Designing a minibinder for the flagellar rod protein FlgB

The binder covers a largely helical surface of FlgB, a flagellar basal body rod protein from Gammaproteobacteria. This surface mixes leucines, alanines and aromatic rings with polar and charged side chains.

Target sequence: MIHLDDALGVHPKVVQFRLDRAAVLSSNIANVDTPNYKAMDLKFDAILSGIGNSKDWHIDTAAQFRIPVQRTRDGNTVELENEQARFAKNVMDYHQSLAFLQSKINGIKTAIKGQ

The starting design, a 73-residue minibinder, meets it mainly through its second and third helices: MTEKVRELIKEFRKTSDIEEKIELLKEMVRELREINKELLKAVKSGDIPTASEIIREMREVNREMAKLIKELS

A model of the two together, with the target as the first chain:
Amino acid sequence: MIHLDDALGVHPKVVQFRLDRAAVLSSNIANVDTPNYKAMDLKFDAILSGIGNSKDWHIDTAAQFRIPVQRTRDGNTVELENEQARFAKNVMDYHQSLAFLQSKINGIKTAIKGQ
Amino acid sequence: MTEKVRELIKEFRKTSDIEEKIELLKEMVRELREINKELLKAVKSGDIPTASEIIREMREVNREMAKLIKELS
């Protein structure tokens, strides 16, 4: 029996994380002029545990408030240039995560053919 | 913008052949990579409304794809 989730490891979860993070970062940028808005980010922790004949990834996605580098007059912690850079990098990292996922899927296809 | 991925999901659910299901997953990921190129363009141009809409649609289809992966487990 093929356990596709086990074979793909953490990669489907990383892909989901990058999209979730993209939504948070786009919200920060949309609120650059919102008084008292606190910029947030997402942290991804993955712990692999394996007992018996299966392995489970334990995923911890946690929202974190951004610590600003500069003071702002309106209590807003969004630093637009930094948020834009993080947003773009996260979208590029998502592209890479999809490439890793695709590579793993290709490896499973080859293993099924066995041969 | 995610219409092709949604079609691939439907085809995945219609077939019982494991090799066809794997090929359909591969096609889903390839399409998501193409959509992400459009997302990156919107991000770089500062078009946040467009980027937000793309992100919303990609999150929806990614959740469906994740379900399909677990169904094969």
């Amino acid at each position: 029996m093929i356990h596709l989730d086990d074979a793909l490891g953490v990669h489907p979860k990383v892909v989901q994380f990058r999209l979730d993070r993209a939504a948070v970062l786009s919200s920060n940028i949309a609120n650059v002029d919102t008084p008292n808005y606190k910029a947030m980010d997402l942290k991804f922790d993955a712990i692999l545990s394996g007992i018996g004949n299966s392995k489970d990834w334990h995923i911890d996605t946690a929202a974190q408030f951004r610590i600003p580098v500069q003071r702002t007059r309106d209590g807003n912690t969004v630093e637009l240039e930094n948020e834009q850079a993080r947003f773009a990098k996260n979208v590029m990292d998502y592209h890479q995560s999809l490439a890793f996922l695709q590579s793993k899927i290709n490896g499973i296809k080859t293993a099924i053919k066995g041969q | 913008m995610t219409e092709k991925v949604r079609e691939l999901i439907k085809e995945f659910r219609k077939t019982s052949d494991i090799e066809e299901k794997i090929e359909l997953l591969k096609e889903m990921v390839r399409e998501l990579r193409e959509i992400n190129k459009e997302l990156l363009k919107a991000v770089k141009s500062g078009d946040i409304p467009t980027a937000s809409e793309i992100i919303r649609e990609m999150r929806e289809v990614n959740r469906e794809m994740a379900k399909l992966i677990k169904e094969l487990s």

All structures and binding outcomes here are predicted, with none measured. Each trial alters the working design, initially the starting sequence, and substitutions carry forward only when they improve on it. Substituted residues always belong to the binder.

1. With Ile55Ala and Lys70Gln, is the binder predicted to hold the target as well as before? No, far less well. Ile55, in the third helix, rests against the target's Ala22, Ala23 and Phe87, while Lys70 lies near a like charge, target Lys13. The variant has no reliable modelled placement. Lost hydrophobic bulk is a plausible cause, but the substitutions are not separated.

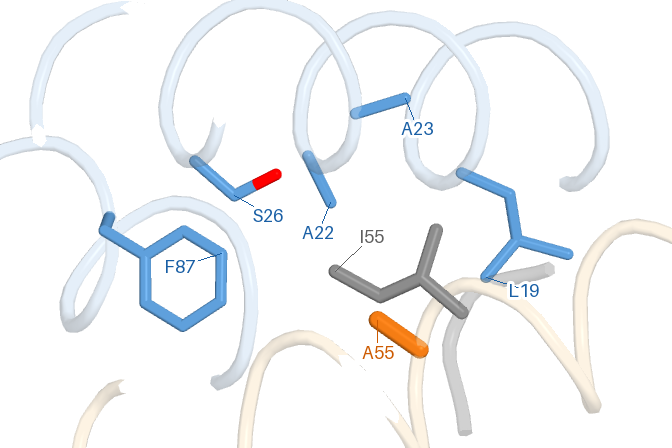
Ile55Ala near target Ala22, Ala23 and Phe87, with the old side chain gray, the new one orange and target residues blue. In every panel, a dashed line is a polar contact in that particular model; the description keeps to bonds found in a majority of the models.

2. Is Ile22Ala with Lys37Met an improvement or a regression in predicted binding? A large regression. In the second helix, Ile22 contacts the target's Leu4 and Lys109, and Lys37 lies against its His95. The variant finds no convincing position on FlgB. Alanine may leave a gap, though losing the lysine could also matter.

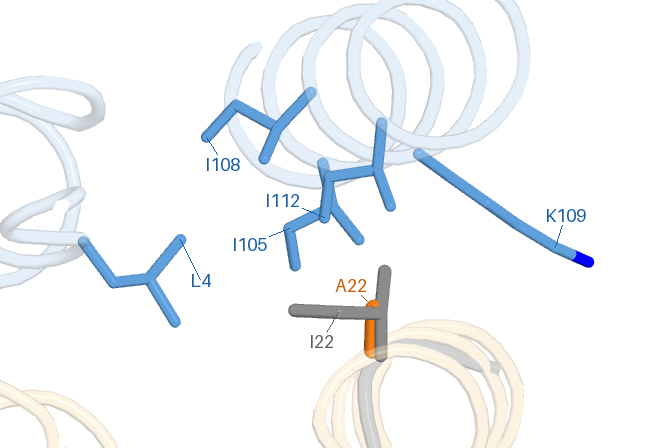
Ile22Ala near target Leu4, Ile105 and Lys109.

3. Is Lys26Thr predicted to enhance affinity, reduce it or leave it unchanged? To enhance it. Lys26, in the second helix, hydrogen-bonds to target Asn106 but sits close to the positive Lys109. Threonine only grazes this region, and binder Arg33 loses its hydrogen bond to target His95. Relief of charge repulsion probably outweighs both lost bonds. Lys26Thr joins the working design.

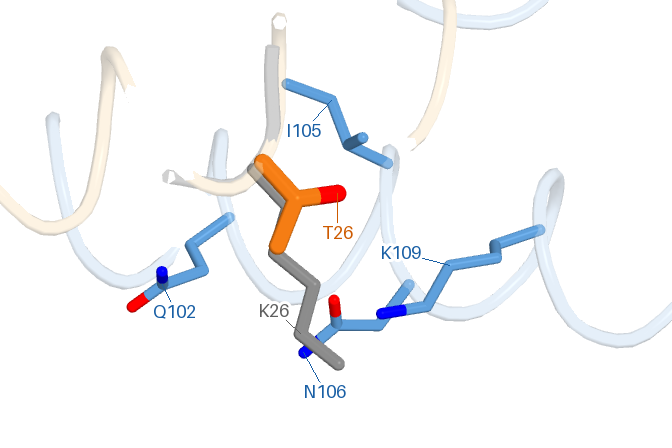
Lys26Thr near target Gln102, Ile105, Asn106 and Lys109.

4. Does the Ile55Val variant hold on as well as the working design in the prediction? Yes, about as well. Valine is one carbon smaller yet retains the contacts with target Ala22, Ala23 and Phe87. A branched hydrophobic side chain of either size appears sufficient.

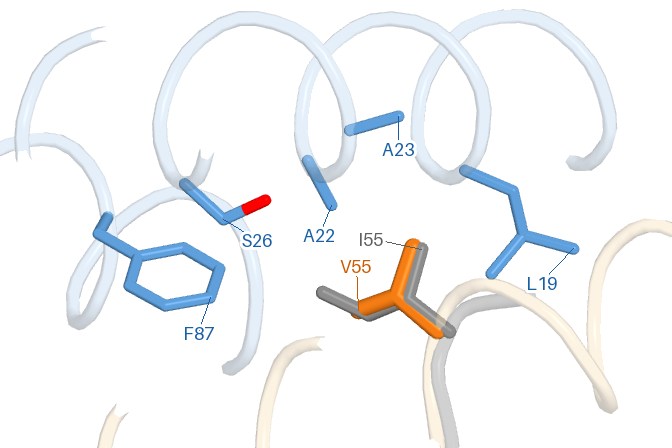
Ile55Val near target Ala22, Ala23 and Phe87.

5. Is Glu23Asp with Met58Leu a predicted gain or loss in binding? Neither; it performs on par. Aspartate preserves the salt bridge to target Lys109, and leucine keeps methionine's contacts with target Leu19 and Tyr94. Binder Asn36 gains a hydrogen bond to target His95 and binder Ile69 a contact with target Asp5, without evident benefit.

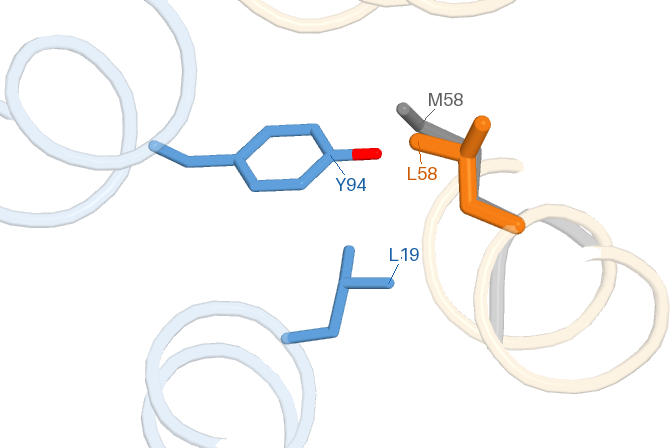
Met58Leu beside target Leu19 and Tyr94.

6. How does Ile48Leu affect predicted affinity? It is roughly neutral. Ile48, early in the third helix, touches the target's Ile29 and Phe87. Leucine keeps both and also reaches Ser26 and Ala30, so broader contact need not bring a better outcome.

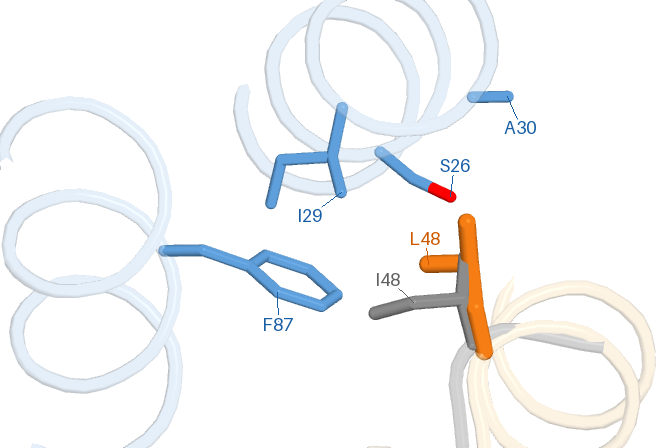
Ile48Leu near target Ser26, Ile29, Ala30 and Phe87.

7. Is the Glu19Lys variant expected to grip the target as well as before? No, much less well. Both side chains lie against target Ile112, so that contact does not explain the drop. The charge reversal may: it places a positive group near the target's Lys109 and Lys113.

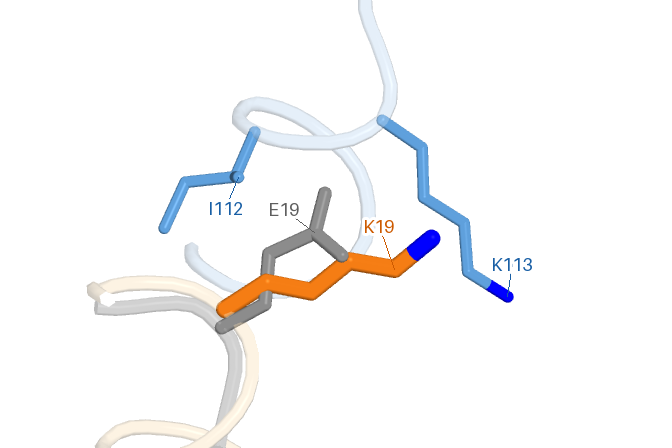
Glu19Lys beside target Ile112 and Lys113.

8. Does Leu39Met with Ala51Leu improve or worsen modelled binding? It worsens it greatly. Leu39 in the second helix meets target Val91, and Ala51 in the third meets target Phe87. No dependable complex emerges after the change. Leucine may crowd a space suited to alanine, although methionine could share the blame.

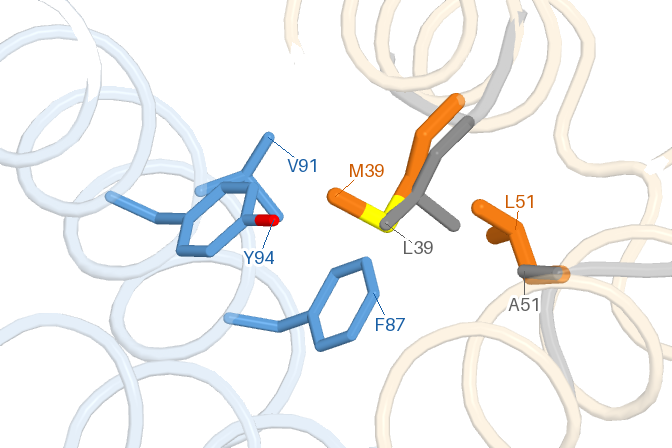
Leu39Met and Ala51Leu near target Phe87, Val91 and Tyr94.

9. Is Arg33Met with Asn62Asp computed to be affinity-enhancing, affinity-reducing or neutral? Affinity-enhancing. Methionine gives up arginine's hydrogen bond to target Gln102, keeps its contacts with Leu98 and Ala99, and adds His95. Aspartate loses asparagine's hydrogen bond to target Gln16 but stays against Leu19. Binder Ser73 also gains a hydrogen bond to target Asp5. Methionine may suit its partly hydrophobic patch, and both substitutions make the binder less positive, but neither can be credited alone. Both enter the working design.

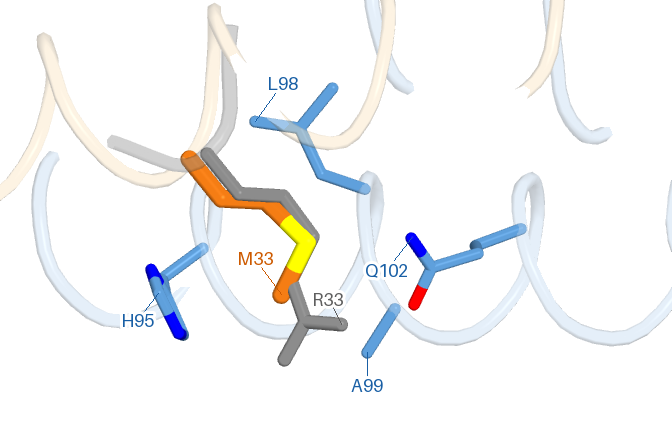
Arg33Met near target His95, Leu98, Ala99 and Gln102.

10. Does predicted binding hold up with Ser52Met? Yes, about equally well. Ser52, in the third helix, hydrogen-bonds to target Ser26, whereas methionine only brushes Ser26, Ser27 and Ala30. The bond seems dispensable.

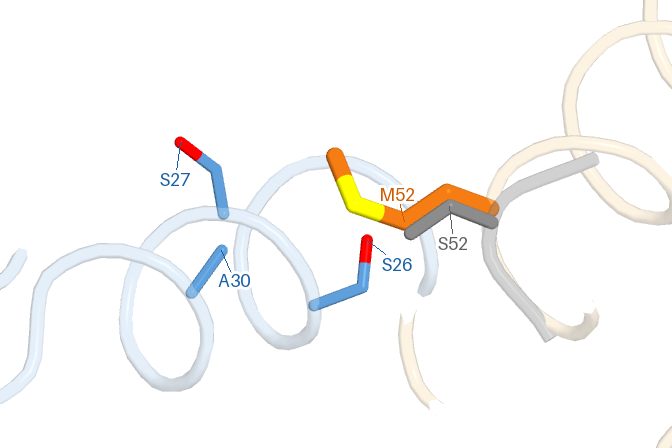
Ser52Met near target Ser26, Ser27 and Ala30.

11. Is Ser52Met with Met65Leu a predicted step forward or back? Neither. Met52 again gives up the hydrogen bond, this time settling against target Ala30. Met65 scarcely reaches target Leu101 and leucine makes no lasting contact, suggesting that position 65 contributes little.

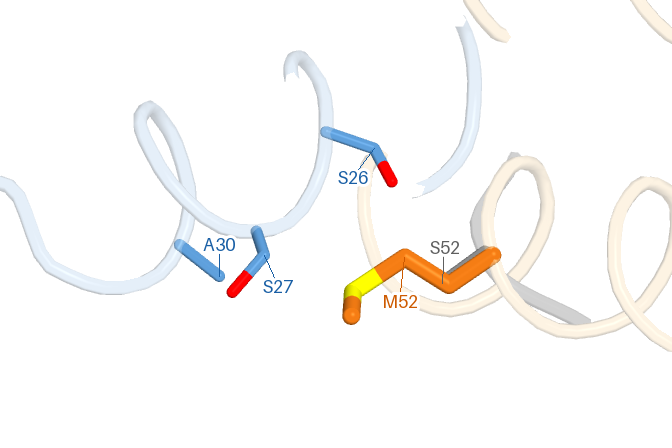
Ser52Met, from the paired variant, near target Ser26, Ser27 and Ala30.

12. Should Arg30Glu raise or lower predicted affinity? It leaves it about the same. Both residues only skim target Gln102 from the second helix. Reversing the charge may matter little when the nearby partner is neutral and the contact so light.

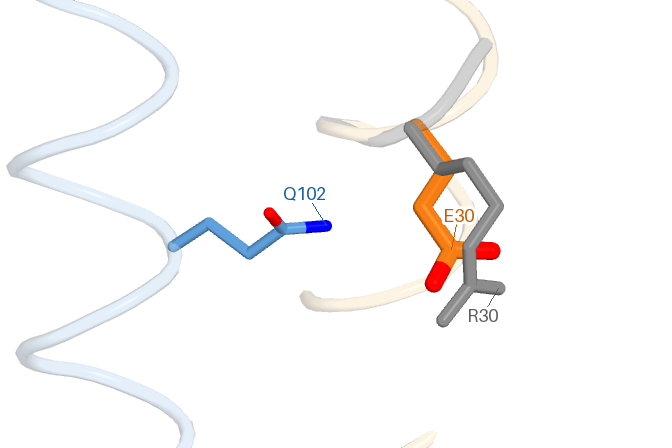
Arg30Glu beside target Gln102.

13. Does the Asn36Ser variant keep its modelled hold on the target? Yes, about as well as before. Asn36 hydrogen-bonds to the backbone of target Val91 and lies against Tyr94. Serine keeps the Tyr94 contact and bonds to His95 instead, which binder Lys37 now touches too. The new contacts may compensate for the lost bond.

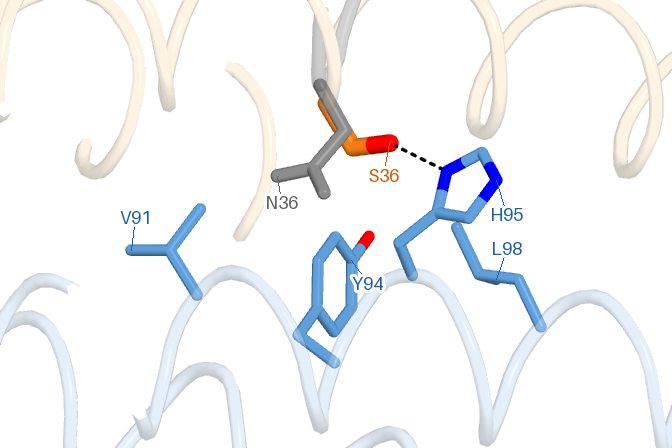
Asn36Ser near target Val91, Tyr94 and His95.

14. Is Ile18Val an improvement or a regression in computed binding? Neither; it is on par. Ile18 makes only glancing contact with target Ile112, and the shorter valine has no consistent partner. There is apparently little to lose at this edge.

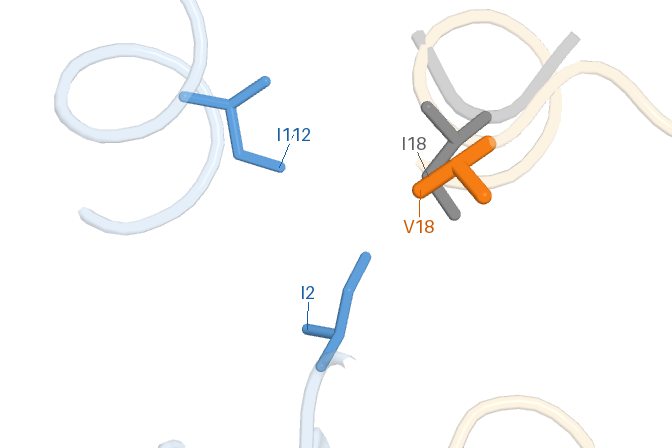
Ile18Val near target Ile2 and Ile112.

15. What do Glu23Tyr and Met33Gln together do to predicted affinity? Very little. Tyrosine abandons the salt bridge to target Lys109 and finds no regular partner. Glutamine retains target His95 and Leu98 but loses Ala99. At target Asp5, binder Ile69 gains a contact and binder Ser73 loses a hydrogen bond. In this combination, neither the salt bridge nor a hydrophobic residue at 33 appears essential.

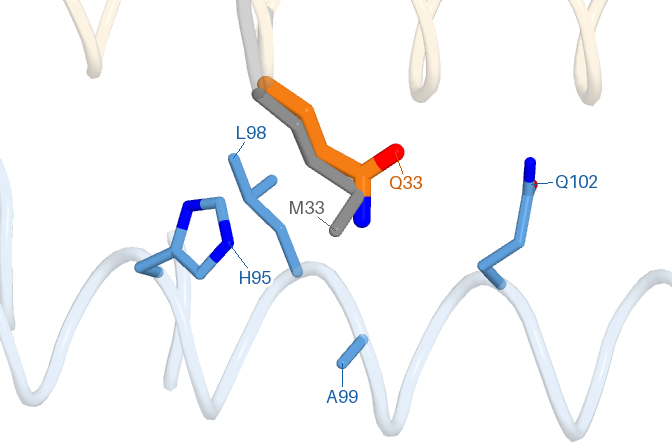
Met33Gln near target His95, Leu98 and Ala99.

16. With Asn36Arg and Arg59Ser, is the binder expected to hold on as well as before? No, far less well. Asn36 fits against target Val91 and Tyr94, while Arg59 spans target Leu19, Asp20 and Ala23 and forms a salt bridge with Asp20. The variant cannot be placed with confidence. Crowding at 36, lost contacts at 59, or both could be responsible.

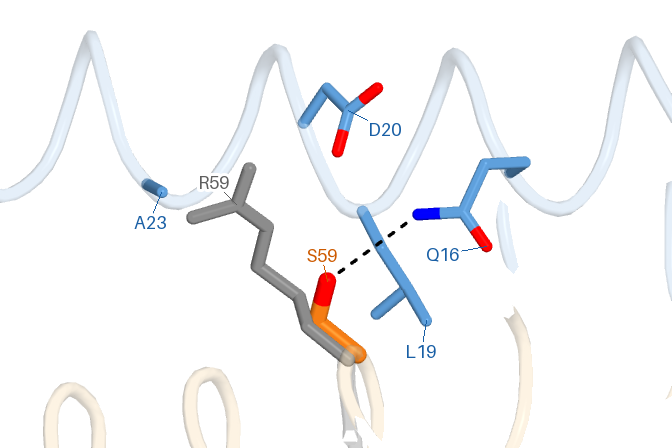
Arg59Ser near target Leu19, Asp20 and Ala23.

17. Is Leu32Val better or worse for predicted binding? Neither. Valine maintains leucine's contact with target Leu98, so the smaller hydrophobic group seems adequate. Binder Lys37 gains contact with target His95, and binder Arg59 loses some close contact with target Asp20.

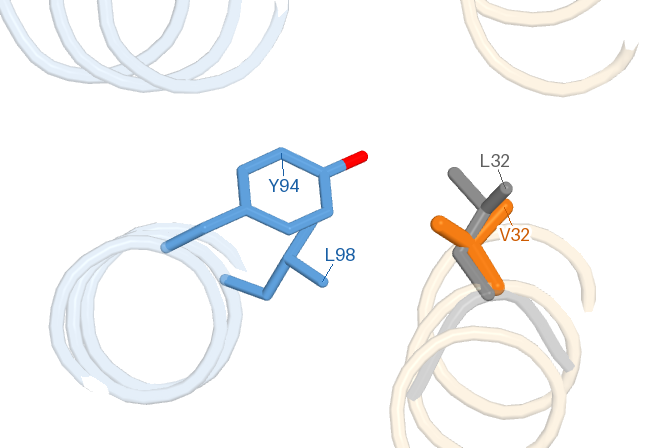
Leu32Val beside target Tyr94 and Leu98.

The best design carries Lys26Thr, Arg33Met and Asn62Asp. It has a confidently modelled interface and is predicted to bind better than the starting design: MTEKVRELIKEFRKTSDIEEKIELLTEMVRELMEINKELLKAVKSGDIPTASEIIREMREVDREMAKLIKELS

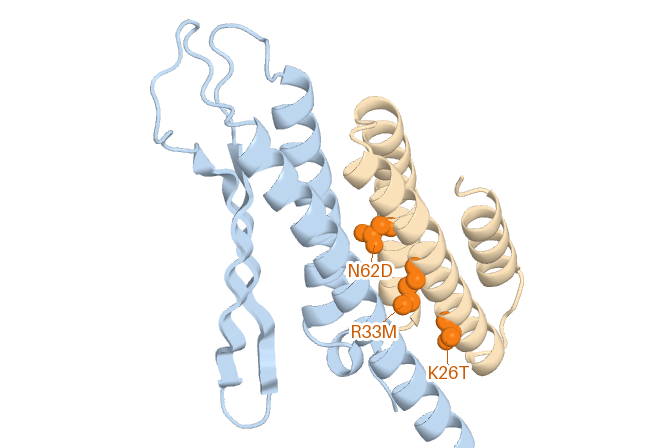
The final complex, with the target pale blue, the binder pale orange and side chains that differ from the start as orange spheres.

The predictions favor a hydrophobic core. Binder Val29, Leu32, Leu39, Leu40 and Val43 follow the target helix from Phe87 to Gln102, while binder Ile48, Ala51, Ile55 and Met58 cover target Phe87, Tyr94 and the stretch from Leu19 to Ile29. Binder Ile69 and Leu72 meet target Leu4. Similar hydrophobic residues are tolerated at 32, 48, 55 and 58, and positions 18, 30, 52 and 65 accept the changes tried.

They also favor keeping Ile22 and Arg59, a medium-sized hydrophobic residue at 55, alanine at 51 and a small polar residue at 36, although the setbacks at these positions all come from paired substitutions. Met33 with Asp62 is favored as a pair. The clearest preference is to avoid lysine near the target's Lys109 and Lys113: the predictions favor glutamate at binder position 19 and neutral threonine at 26, the latter even at the cost of a hydrogen bond.